# Shaping a minibinder against a LysR substrate-binding domain

The surface covered by the starting binder is mostly one helix near the target's C-terminus, together with the loop leading into it and a little of the N-terminus. The target is a LysR substrate-binding domain-containing protein from Citrobacter sp., and the binder is a helical miniprotein of 63 residues. All structures and binding effects described here are computed, not measured in a laboratory.

Target sequence: MLISYSPLHNQNLTVRKVKRVWMDVFATPEFSKRHPFTTPEELALYPFILLSSMTDYSYNNVLGFIHVEAAEIEIVTVSGELSFDNIYTAINCCRNGMGYLLTSQLLLKNTMGIISTLPSEWEGFIDCYIIYRNRKNLPLCVQRLLDYIIELMTEGWRPNK

Starting binder: SDEDVYNVLKFFSNPFTLDLFREHARSLSIPELKNLLILAKRAGEYEFRNEIRIIQDVIAEKS

Each mutant is made from the best design so far and compared with it. Substitutions are always in the binder, and target residues are marked as such.

## The contacts along the target helix

Checked in silico, H24->T/E32->Y looks like a large downgrade. H24, in binder helix 2, lies against target R144, L145 and Y148, while E32, in helix 3, forms a salt bridge with target R144. Threonine is shorter than histidine and tyrosine is uncharged, so both interactions may suffer. No reliable pose emerges, and the starting design stays.

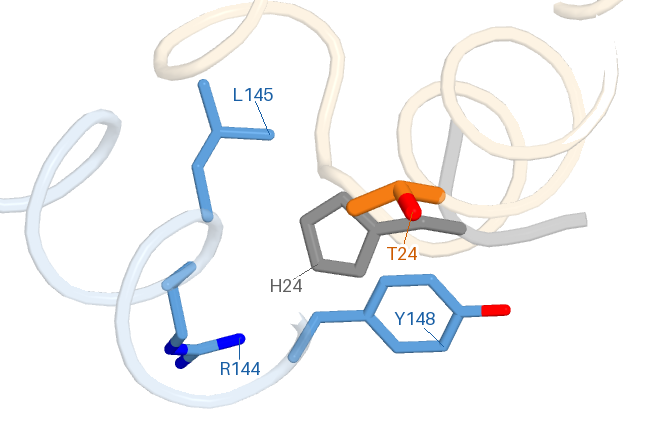
H24->T beside target R144, L145 and Y148, with the old side chain gray, the new one orange and target residues blue. Throughout, dashed lines are the polar contacts of just the one model drawn; the text follows the consensus of the predictions, so the two can differ.

From what the model says, L9->F/F11->H/N35->S/L36->F likely weakens binding greatly. F11 normally rests on target I3, I149 and M153, a greasy patch that should suit histidine poorly. N35 and L36 both touch target C141, and L9 grazes target L145. With no dependable placement for the mutant, the cause remains open.

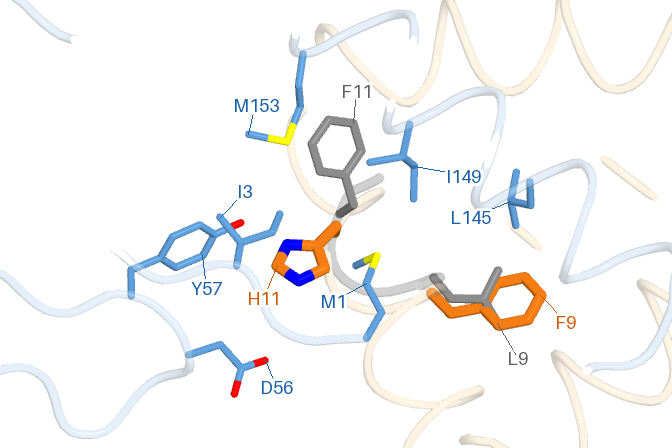
F11->H and L9->F laid onto the earlier pose, near target I3, L145, I149 and M153.

Mutant V8->I/P15->F has higher predicted affinity than the best design so far. Both substitutions lie in helix 1. Isoleucine keeps valine's contacts with target M1, V142 and L145 and adds target L138. Proline had no lasting partner, whereas F15 reaches target Y5, M23 and I126.

The pose also shifts: binder K10 now meets target M54 and hydrogen-bonds to the backbone of target D85, and F11 gains target C128. Burying more nonpolar surface is a plausible explanation, though the two contributions cannot be separated. Both substitutions carry forward.

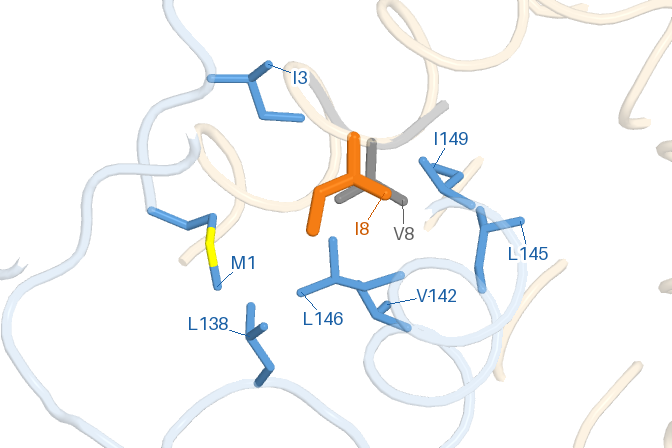
V8->I near target M1, L138, V142 and L145, with the old binder laid onto the new pose.

Tested in silico, K10->W/F12->H/L20->M/H24->F looks like an upgrade. W10 keeps the hydrogen bond to the target D85 backbone and trades target M54 for L51, S52 and S53, a stretch its broad ring can cover. F24 meets the same target residues as histidine did, with a less polar ring. Binder E3, Y6 and N7 all gain target T55.

There are losses too. H12 retains only target I149, giving up L145 and Y148. M20 keeps a backbone hydrogen bond to target Y148 but loses L152, and binder D4 leaves target L138. All four substitutions are kept, although each need not be helpful.

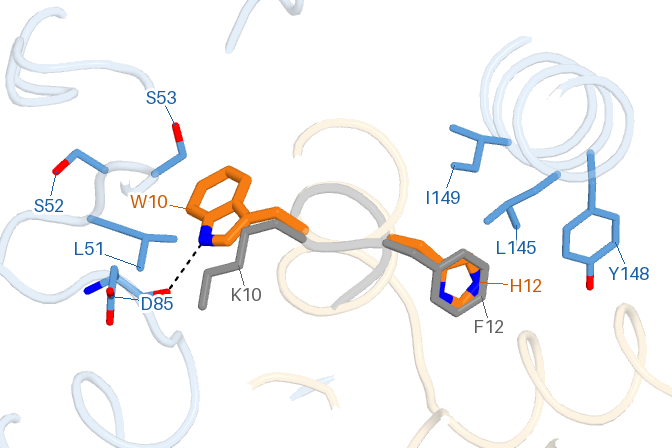
K10->W and F12->H with target L51, S52, S53, D85, L145, Y148 and I149.

## The polar contacts at target R144 and T55

According to the model, E3->D/E32->K likely diminishes binding sharply. The shorter D3 no longer holds target T55. Lysine reverses the charge facing target R144, and in a different pose K32 lies against target L152 and pairs with E155. A new salt bridge does not guarantee a better complex.

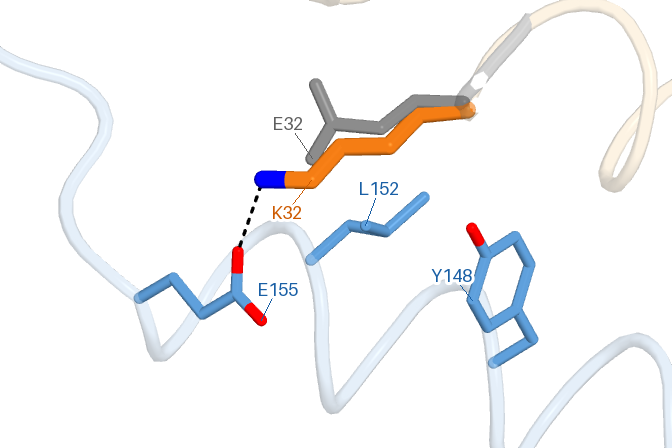
E32->K near target Y148, L152 and E155, with the old binder laid onto the new pose.

For E3->I/E32->K, predicted affinity is far lower than for the best design so far. Again position 3 loses target T55, the pose changes, and K32 leaves target R144 for L152 and E155. The shared charge reversal is the natural suspect, but neither mutant tests it alone.

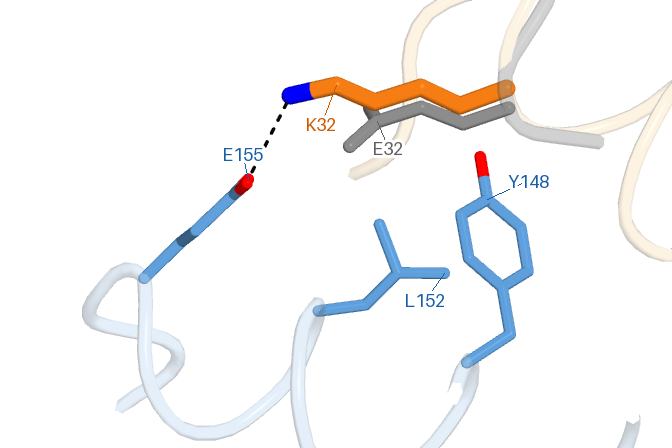
E32->K alongside E3->I, showing position 32 near target L152 and E155, with the old binder laid onto the new pose.

In silico, S13->R/M20->K/F24->M/E32->Y looks like a major downgrade. It removes both the ring lying on target R144, L145 and Y148 and the acid paired with R144. It also adds positive charges at position 13, which skims target I87 and Y88, and at position 20, beside target Y148. Any of these could explain why the model cannot place it reliably.

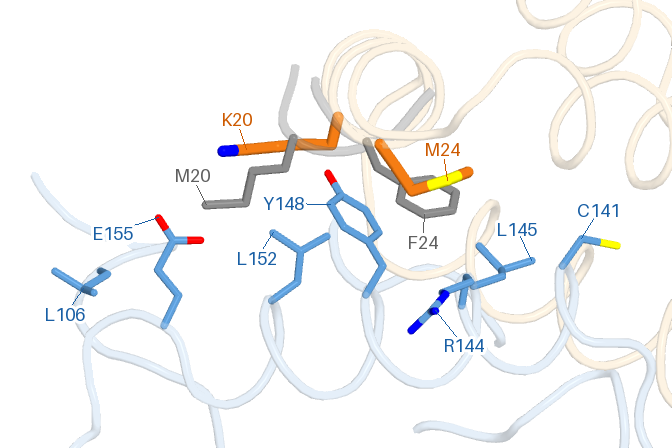
F24->M and M20->K near target R144, L145, Y148 and L152.

## The aromatic side chains around the end of helix 1

The model suggests that S13->D/F16->Q/L36->I greatly reduces binding. F16, in the loop after helix 1, lies on target L152 and W157, where a polar amide is probably a poor replacement for a ring. The other substitutions add a charge near target I87 and Y88 and alter the side chain touching target C141. The pose is too uncertain to show which matters.

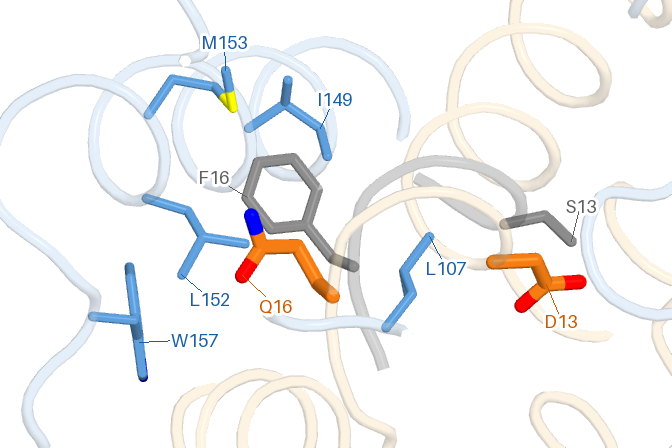
F16->Q and S13->D with target L107, L152, M153 and W157.

Mutant W10->Q/F24->L/E32->D/L39->V has much lower predicted affinity. Every side chain gets smaller. Q10 still hydrogen-bonds to the target D85 backbone but leaves L51, S52 and S53. L24 loses target R144, and V39 only brushes target P139. Elsewhere, binder Y6 loses target T55 and I8 loses target L146. D32 keeps the salt bridge to target R144, so preserving these polar links apparently cannot make up for thinner packing.

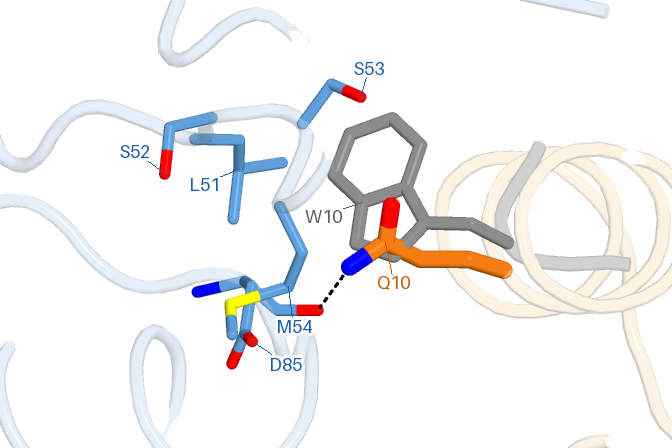
W10->Q beside target L51, S52, S53 and D85.

Checked computationally, S13->T/F15->Q/F24->W looks like a steep downgrade. The binder adopts a different pose. Q15 gives up target M23 and I126 and scarcely reaches D85, while T13 remains marginal. W24 leaves target R144, L145 and Y148 for I149, L152, M153 and W157. Losing the ring at 15 or enlarging the ring at 24 could each unsettle the original arrangement.

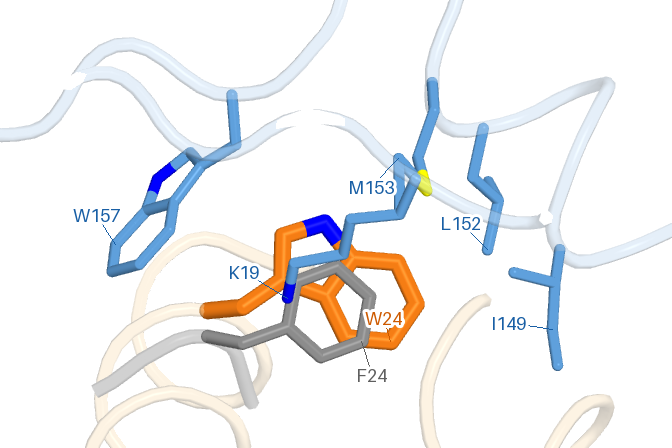
F24->W near target I149, L152, M153 and W157, with the old binder laid onto the new pose.

From what the model says, Y6->G/F15->Y/F16->G/N35->K likely cuts binding severely, and no trustworthy pose results. The glycines remove the rings covering target M54 and T55 and target L152 and W157, and they loosen the backbone. Y15 adds a hydroxyl to the ring facing target M23 and I126, and K35 puts a charge by target C141. With so much changed, this says little about tyrosine at 15.

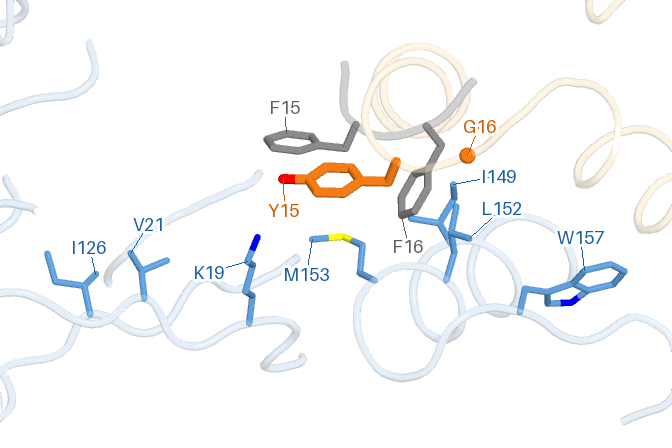
F15->Y and F16->G with target V21, I126, L152 and W157.

## The binding face of helix 1

With N7->A/I8->R, predicted affinity falls far below that of the best design so far. Alanine cannot make N7's side-chain hydrogen bond to target T55. Arginine brings a charge to the site I8 fills among target V142, L145 and L146, where burial should be costly. The model finds no convincing complex.

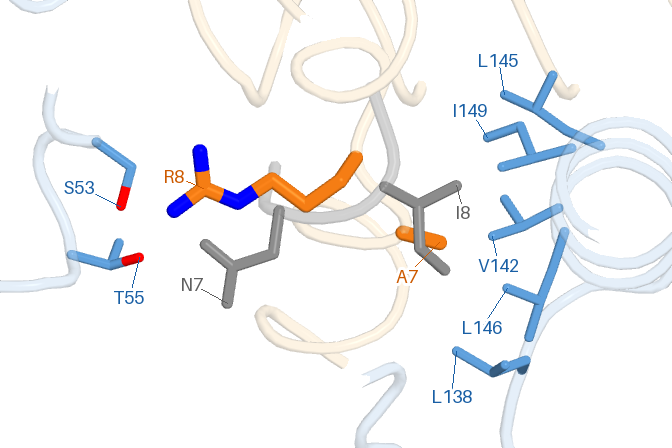
I8->R and N7->A laid onto the earlier pose, near target T55, V142, L145 and L146.

Run in silico, I8->E/F21->I/E23->D/E47->N looks like a large downgrade, again without a reliable pose. Both mutants with a charge at 8 fare badly, consistent with a nonpolar site, though neither isolates it. This one also removes the F21 ring from target L145, shortens E23 at the edge of target Y148, and neutralizes E47, an acid close to target D85.

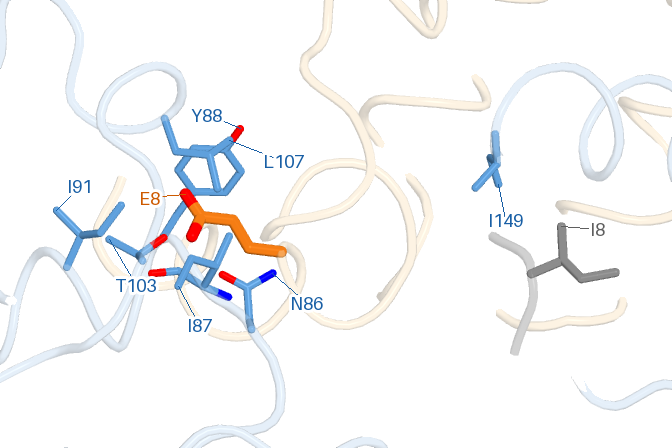
I8->E laid onto the earlier pose, with target I87, Y88, L107 and I149.

The model indicates that F11->Q/S13->D/E47->H likely weakens binding a great deal. Q11 hydrogen-bonds to the target Y129 backbone but gives up the packing on target C128, I149 and M153. D13 makes only glancing contacts, and binder N14 and F21 lose target I87 and L145, respectively. H47 gains a hydrogen bond to target D85, as do W10 and H12 to target S52 and Y148. These polar gains seem not to repay the lost hydrophobic contact.

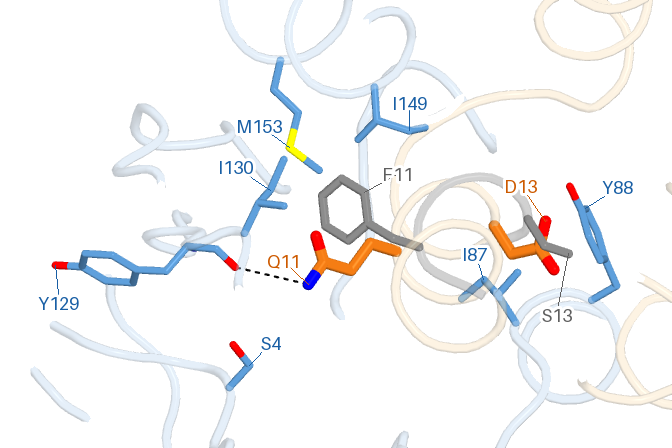
F11->Q and S13->D with target I87, Y88, Y129, I149 and M153.

Mutant N7->R/W10->S/N35->V has lower predicted affinity, by a clear but more moderate margin. R7 exchanges the hydrogen bond to target T55 for a salt bridge with target D56, and V35 still touches target C141. S10 makes no steady contact where tryptophan covered target L51 to S53. That loss is a plausible cause, although contacts elsewhere shift in both directions.

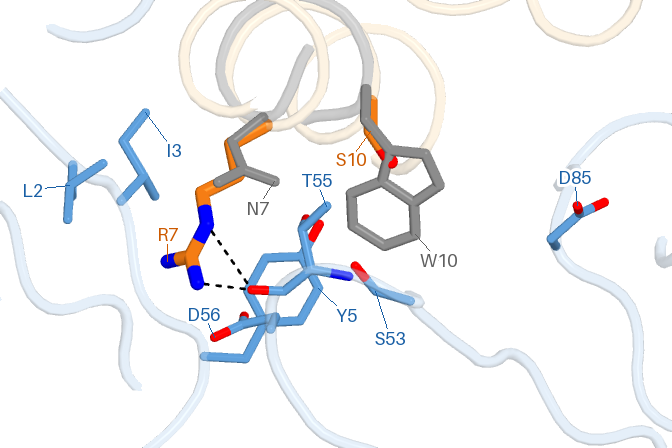
W10->S and N7->R near target S53, T55, D56 and D85.

Checked in silico, D4->K/F16->W/L28->I looks like a major downgrade. In a different pose, W16 sits on target I87, having left L152 and W157. I28 loses target R144, and K4 loses even aspartate's faint contact with target R133 and L138. The larger ring may fit poorly, or lysine may be repelled by target R133.

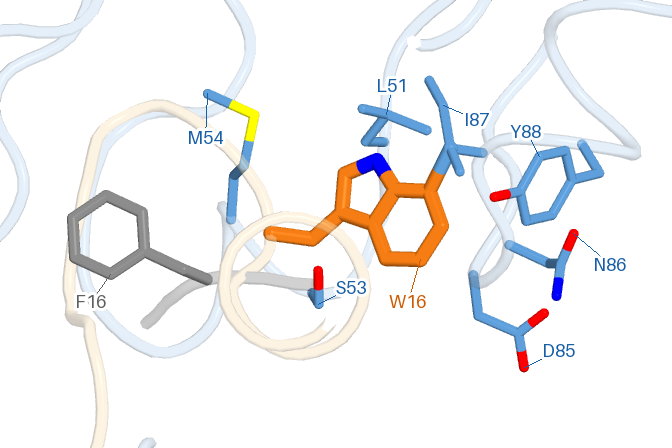
F16->W near target D85, N86, I87 and Y88, with the old binder laid onto the new pose.

By the model's account, D4->M/Y6->L/W10->V/L28->E likely diminishes binding greatly. Two rings that cover the target's L51 to T55 stretch become smaller aliphatic groups. The mutant also removes the acid near target R133 and replaces the leucine lying on target R144. No dependable pose emerges, so hydrophobicity alone may not be enough at 6 and 10.

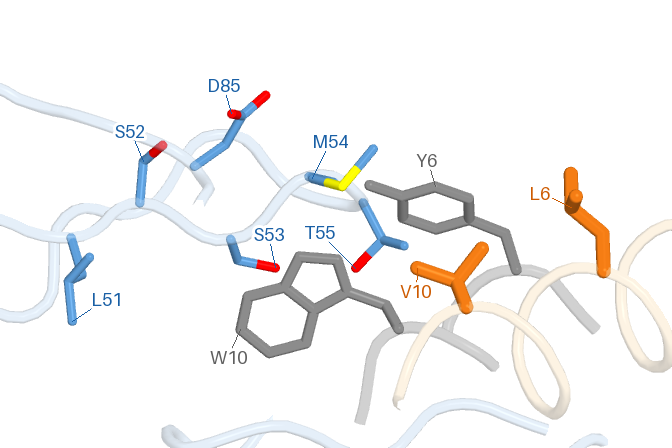
W10->V and Y6->L with target L51, S52, S53, M54 and T55.

## The rim from target D85 to Y88

Mutant N14->Q/Y46->R/E47->A has higher predicted affinity than the best design so far. In the binder loop before helix 4, Y46 had no steady partner and E47 sat near the like-charged target D85. Now R46 forms a salt bridge with that aspartate, while A47 rests against it and makes a backbone hydrogen bond to target N86. Replacing repulsion with attraction is a plausible reason for the gain.

Q14 loses asparagine's hydrogen bond to the target I87 backbone and touches its neighbors only lightly. Binder W10 loses its hydrogen bond to target D85, while F15 gains target V21 and C128, and D4 regains target L138. The three substitutions carry forward together.

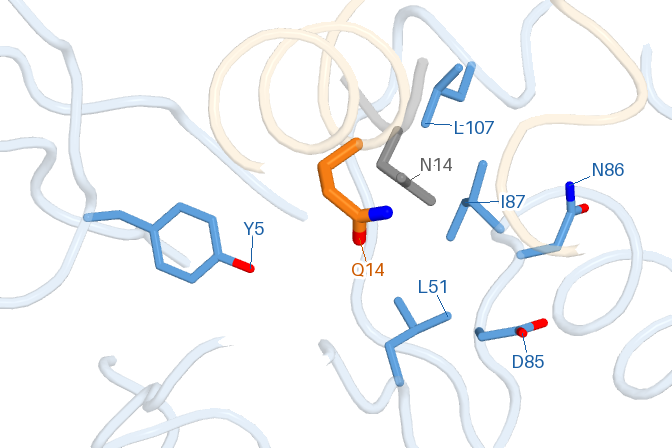
N14->Q near target L51, D85, N86, I87 and L107.

Tested in silico, E3->S/L18->I looks like a wash. Binder positions 3 and 6 both lose target T55, and position 18 swaps packing on target Y88 for a backbone hydrogen bond to it. Neither substitution is kept. Unless the effects cancel, E3's contact is dispensable, which strengthens the suspicion against E32->K in the earlier pairs.

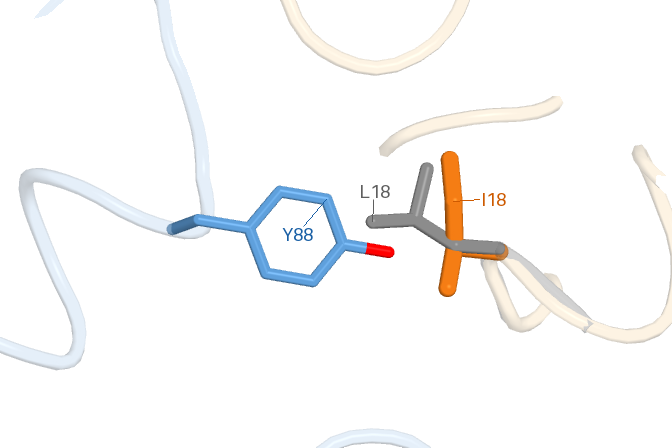
L18->I beside target Y88.

## What this target wants from a binder

The best design overall carries V8->I/K10->W/F12->H/N14->Q/P15->F/L20->M/H24->F/Y46->R/E47->A. It is predicted to bind far better than the starting design, and its interface is modelled with confidence.

Final binder: SDEDVYNILWFHSQFFTLDMFREFARSLSIPELKNLLILAKRAGERAFRNEIRIIQDVIAEKS

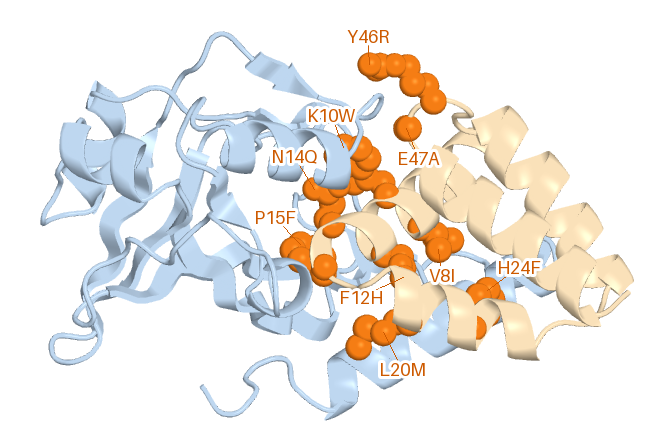
The whole final complex, with the target pale blue, the binder pale orange and side chains that differ from the start as orange spheres.

Because substitutions came in groups, the preference at each position is an inference. The predictions favor a hydrophobic core built on helix 1: isoleucine at 8 against target L138, L145 and L146, phenylalanine at 11 against target I3, I149 and M153, and phenylalanine at 15 against target Y5, V21 and M23. They also favor tyrosine at 6 and tryptophan at 10 over the target's L51 to T55 stretch, phenylalanine at 16 on target L152 and W157, and phenylalanine at 24 on target R144, L145 and Y148.

Around this core, the predictions favor complementary charges: acids at 32 and 4 for target R144 and R133, and arginine at 46 with a small neutral residue at 47 for target D85. They disfavor charges at 8, polar replacements for the rings at 11, 15 and 16, small side chains at 10, tryptophan at 16 or 24, and lysine at 32. Above all, they disfavor giving up hydrophobic packing in exchange for an extra hydrogen bond or salt bridge.